# Mutating a minibinder against a Glycomyces glycosyltransferase

The target, a glycosyltransferase family 1 protein from Glycomyces, or possibly one domain of it: MTVLFVAPKSAWRRALAAETRAAADAGHRVRLLAEEHPDWELTPLDERVEVAWTGASEIRAPEPTFVAIVLRRIPLAILRRLGRGPLRGLPSWWRRTVLGPITRRRWPQTQALREAHRRAAVEAVLAEGDFDWLVLHEPQAVELSAAALPALLEARPDLVTTFSFETRAEAARA

The starting minibinder, 76 residues long: MSEALRDFVRDYPRLFRRFIRNLARRHEGTPGFDILRRYLRDLIRDARRDDDPLYEFFADLYEEFIARPLDELDDD

Predicted complex (target, then binder):
């Protein structure tokens, strides 16, 4: 069978790596929708897993040109010149007191863009339909697929839908 | 909680229950369990705020799988 794991935020990477390996060991074709994270190096995915990355972690709300030049580049260049003496703390102070609030104010926009991108990635992989077994591995998989799932389940009544992959031996121990 | 999620849970309550049970069993005793606890608590809070009929459903799931620290079967 083709097993599609949906983990758009990849919150439980150790479990995801173990379950995708178990599915590949059982002889399934394994597909995974995941999000880039440096900690994947600590829990590497099996090479048989066909990974599609959401790309959402790379998205940031664009900084307006005014902020990038007038509030960041020019003031910091000036303050670094002044920081040779008693004013050495001004660049750090500027980052904390001026740039910090601006960055915090833009974080909800960055999160909204990332969430929209994750949703589009989930909807695209579900629309492809190249799977016989759907594993919704985390809460965000259900949240982002909720709009498409009723139509998918009605169109594909034979689709296996679960929230984890377990072998017969692991299910017996549970 | 999105309207799509509400519609999904209303139409597929048993599937959603299996989802919560599976996550609770898989992550019990790990730091990841706090992610599940917060998720379900947020659903309950949103359902209470919106006077959603699903409030009791989510609250029952929380009491069954999250708020019970012991996994003992009731054999009595």

The site on the target includes a mostly nonpolar helical surface (V142, A146, L149, P150, L153), exposed aromatics in loops (W12, F163) and several glutamates (E19, E138, E143, E166). The binder approaches it with three helices.

All structures here are computer models, and all binding outcomes are predicted from them, not measured. Each design mutates the best design so far and is compared with it. Mutations carry forward only when they improve on it.

## Y to H at position 12, L to V at position 36

The binder's loop residue Y12 rests on the target's P150 and L153, while L36, in helix 3, grazes the target's W12. Is the predicted effect of these mutations enhancing, neutral or detrimental?

Detrimental. No reliable pose emerges. A smaller, more polar ring may cover P150 and L153 less well, but either mutation could be responsible.

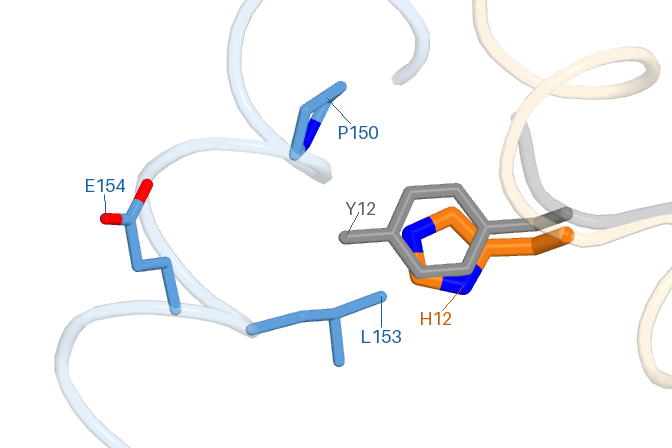
Y to H at position 12 near the target's P150 and L153, with the old side chain gray, the new one orange and target residues blue. Only one of the repeated predictions is pictured each time, with dashes for its possible hydrogen bonds; only those that persist from model to model count as bonds in the text.

## N to H at position 22

The binder's N22, in helix 2, lies against the target's F163 and hydrogen-bonds to S164. Does histidine leave predicted binding unchanged?

Yes, about unchanged, so N22 stays. Histidine keeps both interactions and packs against S164 too. Elsewhere, binder S2 gains a hydrogen bond to target E143 and binder R26 loses target H137, changes that may cancel out.

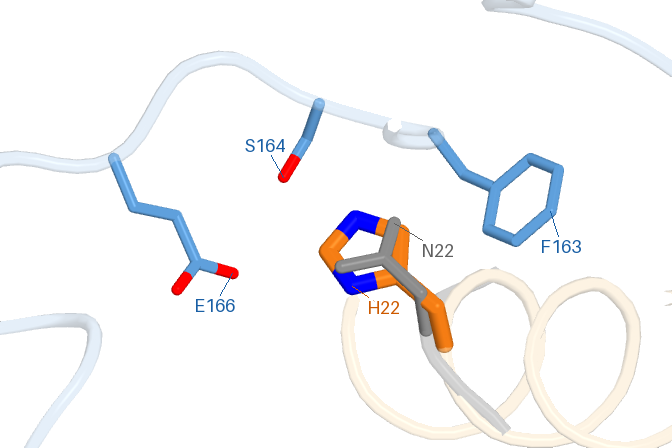
N to H at position 22, with the target's F163, S164 and E166.

## F to L at position 16, Y to R at position 39

The binder's F16, in helix 2, touches the target's V142. Its Y39, in helix 3, covers target P139 and hydrogen-bonds to E143. Would you expect these mutations to loosen the binder's hold?

Yes, the predicted hold loosens, and the model finds no dependable pose. Arginine could pair with E143, but losing two aromatic rings may cost more than that offers.

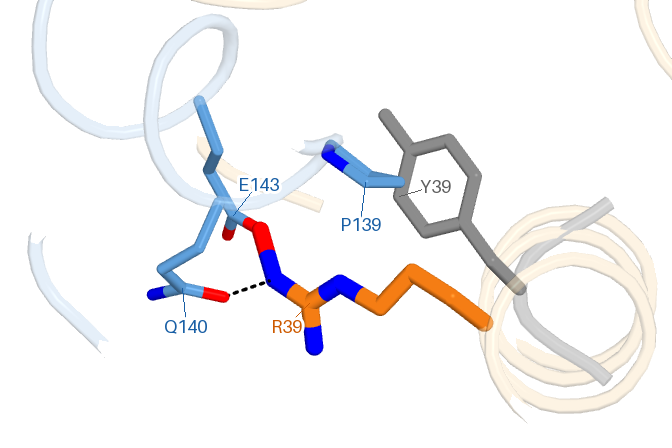
Y to R at position 39, with the target's P139, Q140 and E143.

## L to Q at position 23, Y to W at position 39

The binder's L23, in helix 2, contacts the target's W12 and P139, while Y39 spans target P139 and E143. Does this pair favour or disfavour binding?

It strongly favours predicted binding, and both mutations carry forward. Q23 hydrogen-bonds to the backbone of target F163, and W39 preserves tyrosine's contacts, although binder R26 loses its hydrogen bonds to target H137. An amide plausibly suits exposed backbone, and a broader ring may cover proline better, but the credit cannot be divided.

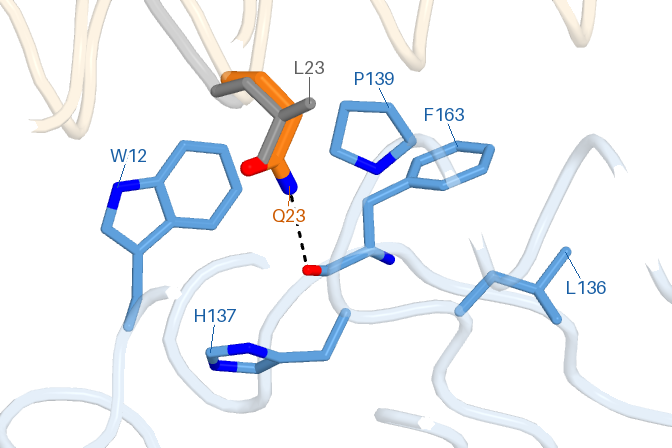
L to Q at position 23, with the target's W12, H137, P139 and F163.

## F to Y at position 19

The binder's F19, in helix 2, nestles among the target's E138, P139, V142 and F163. How would you classify the effect of adding a hydroxyl?

It is predicted to be detrimental. Y19 hydrogen-bonds to the backbone of E138 but stops packing against that residue. The new bond probably fails to repay burying a polar group in this largely nonpolar spot.

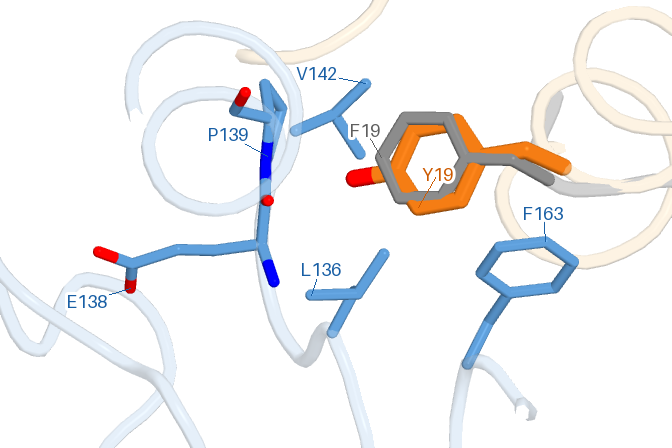
F to Y at position 19, with the target's E138, P139, V142 and F163.

## L to H at position 15, N to E at position 22

The binder's L15 and N22, both in helix 2, lean on the target's F163. Is binding the same after both mutations?

No, predicted binding drops sharply. H15 only brushes F163, and E22 hardly reaches F163 or S164. The pair likely uncovers the target's ring while bringing negative charge to an already acidic site.

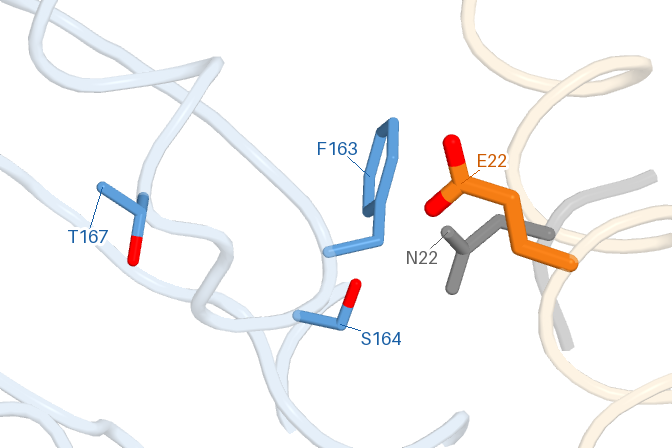
N to E at position 22, with the target's F163, S164 and T167.

## R to K at position 18, H to Q at position 27

In helix 2, the binder's R18 skims the target's F163, and H27 sits against the target's W12. Should these mutations weaken the grip?

Yes, the predicted grip is much weaker, with no trustworthy pose. Removing the ring beside W12 may matter, although the modest contacts involved do not fully explain so large a loss.

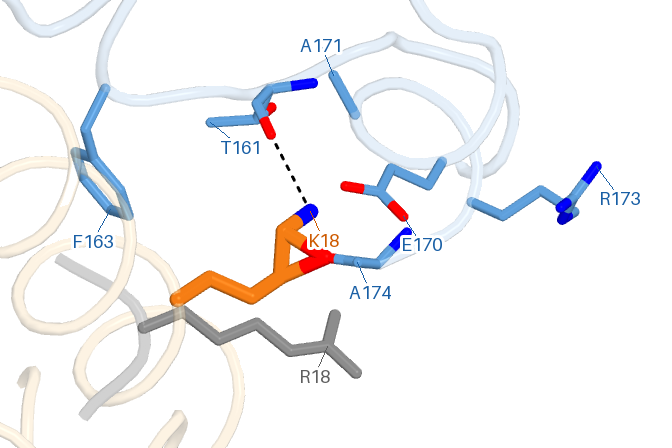
R to K at position 18, with the target's T161, F163 and E170.

## Q to V at position 23, W to Y at position 39

The binder's Q23 bonds to the backbone of target F163, and W39 engages target P139 and E143. Do these mutations work for or against binding?

Against it, the prediction says. V23 touches target W12 instead, and Y39 keeps P139 without bonding to E143. The loss of both hydrogen bonds is a likely cause.

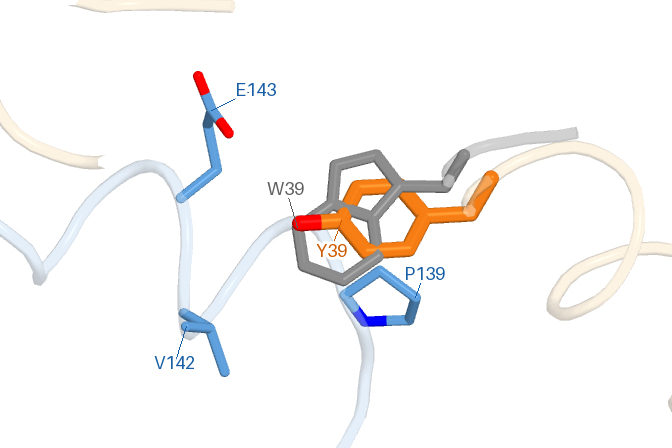
W to Y at position 39, with the target's P139, V142 and E143.

## F to M at position 16, H to N at position 27

The binder's F16 now makes no consistent target contact, while H27 lies on the target's W12. Is this pair enhancing, neutral or detrimental?

Detrimental to predicted affinity. M16 grazes target V142, N27 still meets W12, and binder R26 stops packing against target E19. Asparagine may offer W12 too little surface, or F16 may support the binder's own fold.

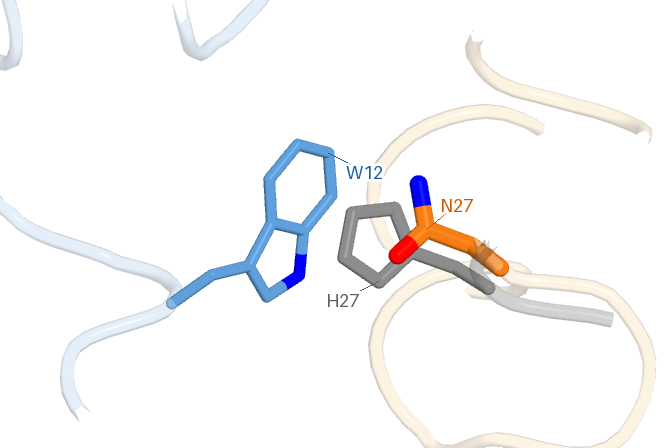
H to N at position 27, with the target's W12.

## Q to I at position 23, G to W at position 32

The binder's Q23 bonds to the target's F163 backbone, and the backbone of G32, in helix 3, hydrogen-bonds to the target's W12. Does binding stay unchanged?

No, it falls steeply in the prediction, and no convincing pose remains. Isoleucine cannot make glutamine's bond, and tryptophan may crowd a close approach that glycine allows.

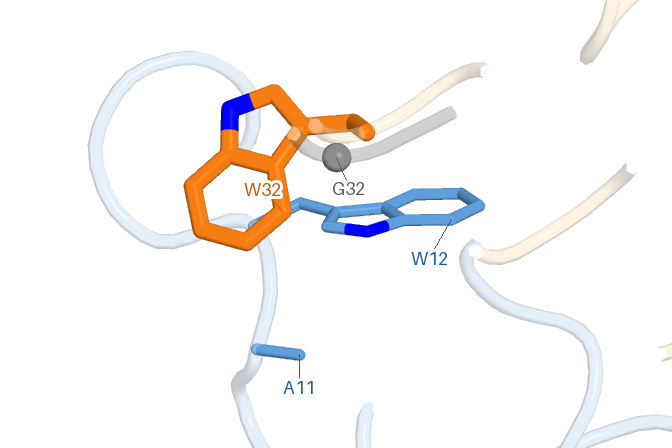
G to W at position 32, with the target's A11 and W12.

## L to F at position 5, R to L at position 21

The binder's L5, in helix 1, meets the target's E143 and A146. R21, in helix 2, has no lasting target contact. Would you expect a looser hold?

Yes, the modelled hold loosens. F5 additionally reaches target V142, but binder A4 loses target A146, and L21 stays off the interface. The ring may nudge helix 1 away, or losing arginine may unsettle the binder.

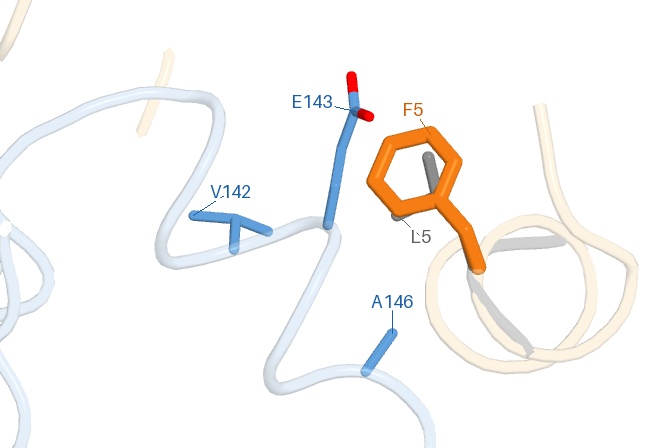
L to F at position 5, with the target's V142, E143 and A146.

## L to I at position 5, F to S at position 8

In helix 1, the binder's L5 touches target E143 and A146, while F8 covers target A146, L149 and P150. Is binding favoured or disfavoured?

It is predicted to be heavily disfavoured, and the pose becomes uncertain. Serine is probably too small and polar for this hydrophobic patch, though isoleucine may contribute.

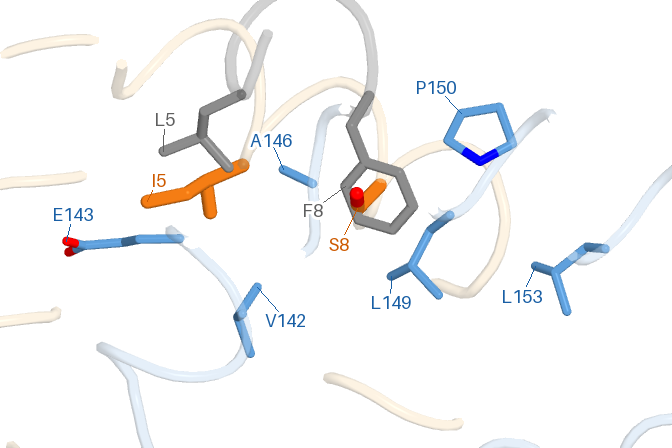
F to S at position 8 and L to I at position 5, with the target's E143, A146, L149 and P150.

## Q to E at position 23

The binder's Q23 hydrogen-bonds to the backbone of target F163. How would you classify a swap to the similarly shaped glutamate?

Severely detrimental in the model, which settles on no clear pose. Glutamine can donate a hydrogen bond to a backbone carbonyl, whereas charged glutamate cannot. That difference, together with a partly buried charge, probably explains the loss.

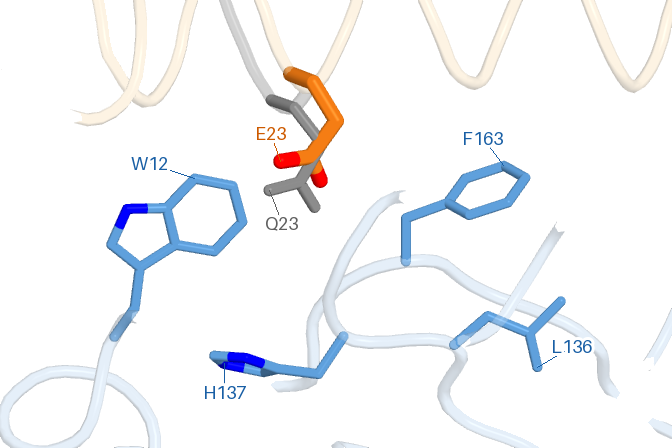
Q to E at position 23, with the target's W12, H137 and F163.

## Y to H at position 12, R to F at position 26

The binder's Y12 rests on target P150 and L153, and R26, in helix 2, forms a salt bridge with target E19. Do these mutations leave binding as it is?

No, predicted binding goes down and the pose shifts. H12 keeps only P150, F26 moves to target W133, T162 and E166, and binder F19 leaves target E138 and P139. The salt bridge may help hold helix 2 in position.

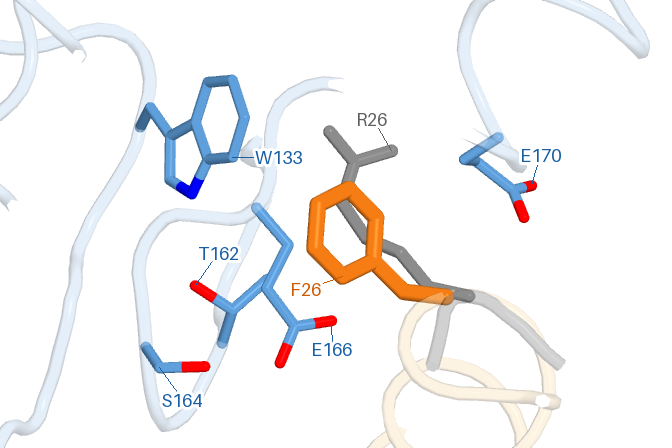
R to F at position 26, with the old binder laid onto the new pose beside the target's W133, T162 and E166.

## I to M at position 35

The binder's I35, in helix 3, presses against the target's W12. Would methionine loosen the hold?

Yes, it is predicted to loosen. M35 still touches W12, and binder R26 and H27 gain hydrogen bonds, but Q23 loses its bond to target F163. The longer, more flexible chain may disturb the arrangement around W12.

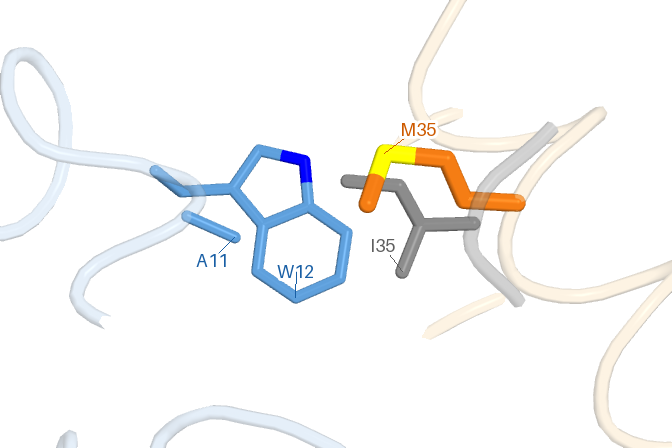
I to M at position 35, with the target's A11 and W12.

## F to I at position 8, H to L at position 27

The binder's F8 covers target A146, L149 and P150, and H27 contacts target W12. Does this pair favour binding?

It greatly disfavours predicted binding, leaving no credible pose. Both replacements are hydrophobic, so ring size or shape may matter at one or both positions.

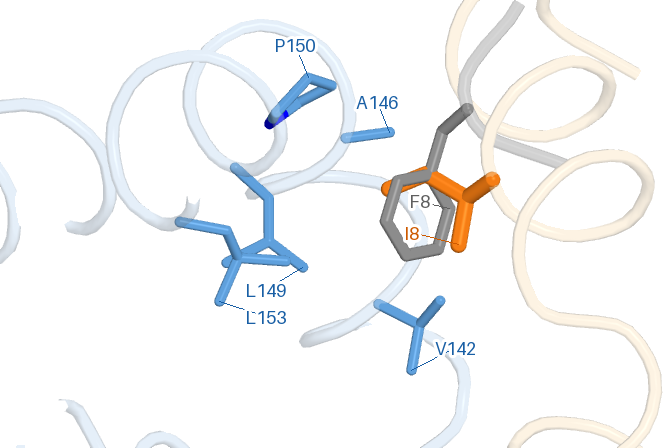
F to I at position 8, with the target's A146, L149 and P150.

## H to F at position 27

The binder's H27 lies against the target's W12. Is phenylalanine here enhancing, neutral or detrimental?

Enhancing, by prediction, so F27 carries forward. It keeps W12 and also reaches target A15. A larger, nonpolar ring likely fits this surface better, consistent with the poorer designs containing Q, N or L here, although each of those had a second mutation.

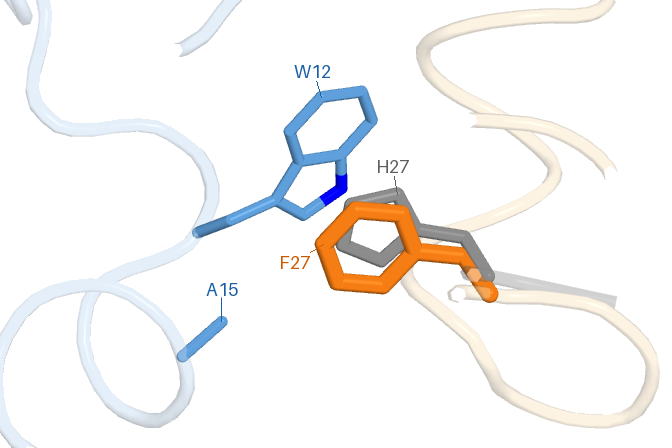
H to F at position 27, with the target's W12 and A15.

## L to M at position 15, N to H at position 22

The binder's L15 leans on target F163, while N22 now only skims F163 and S164. Is binding unchanged by these mutations?

No, predicted binding goes up, and both are kept. M15 reaches target T161 as well as F163, while H22 packs against F163 and S164 and hydrogen-bonds to S164. Together they probably enclose F163 more fully. H22 alone was neutral earlier, which hints at methionine, but the surrounding sequence has since changed.

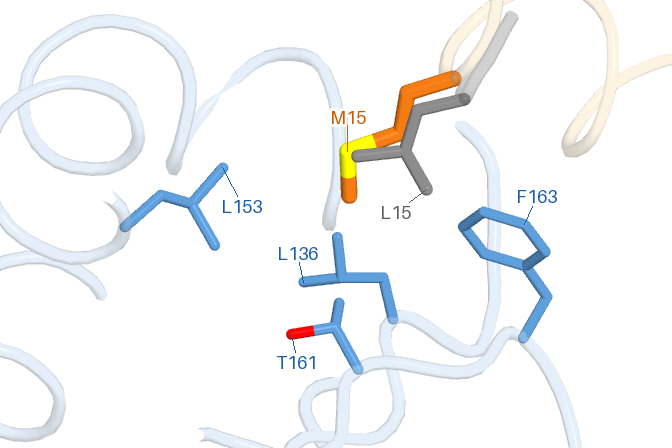
L to M at position 15, with the target's T161 and F163.

## What this target wants from a binder

The best design overall: MSEALRDFVRDYPRMFRRFIRHQARRFEGTPGFDILRRWLRDLIRDARRDDDPLYEFFADLYEEFIARPLDELDDD

It carries M15, H22, Q23, F27 and W39, has a confidently modelled interface, and is predicted to bind far better than the starting design.

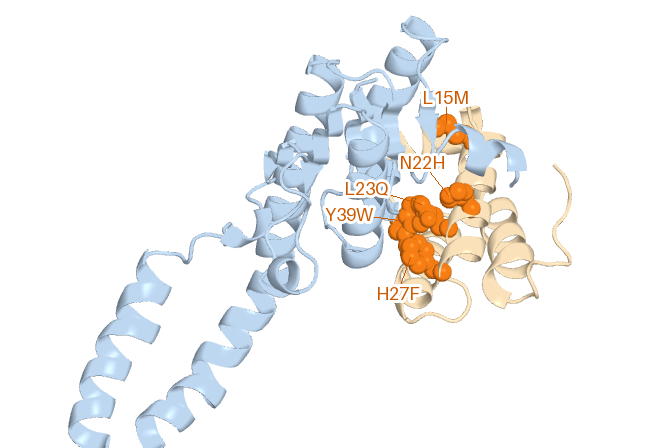
The whole final complex, with the target pale blue, the binder pale orange and side chains that differ from the start as orange spheres.

The predictions favour nonpolar coverage of the target's helical surface from A146 to L153, supplied by binder A4, L5, F8 and Y12. Around target F163, they favour a flexible hydrophobe at binder position 15, phenylalanine at 19, and a ring that can hydrogen-bond at 22. Target W12 is best served by binder F27, I35 and a side-chain-free G32.

The favoured polar contacts are specific: a neutral amide at binder position 23 for the backbone of target H137 and F163, arginine at 26 for target E19, and tryptophan at 39, which covers target P139 and bonds to E143.

The clearest things to avoid, each tested alone, are negative charge at binder position 23, a hydroxyl at 19 and methionine at 35. Paired mutations also caution against removing the rings at 8, 27 and 39, adding bulk at 32 or placing an acid at 22. An extra contact is no guarantee of better predicted binding when it displaces one that already fits.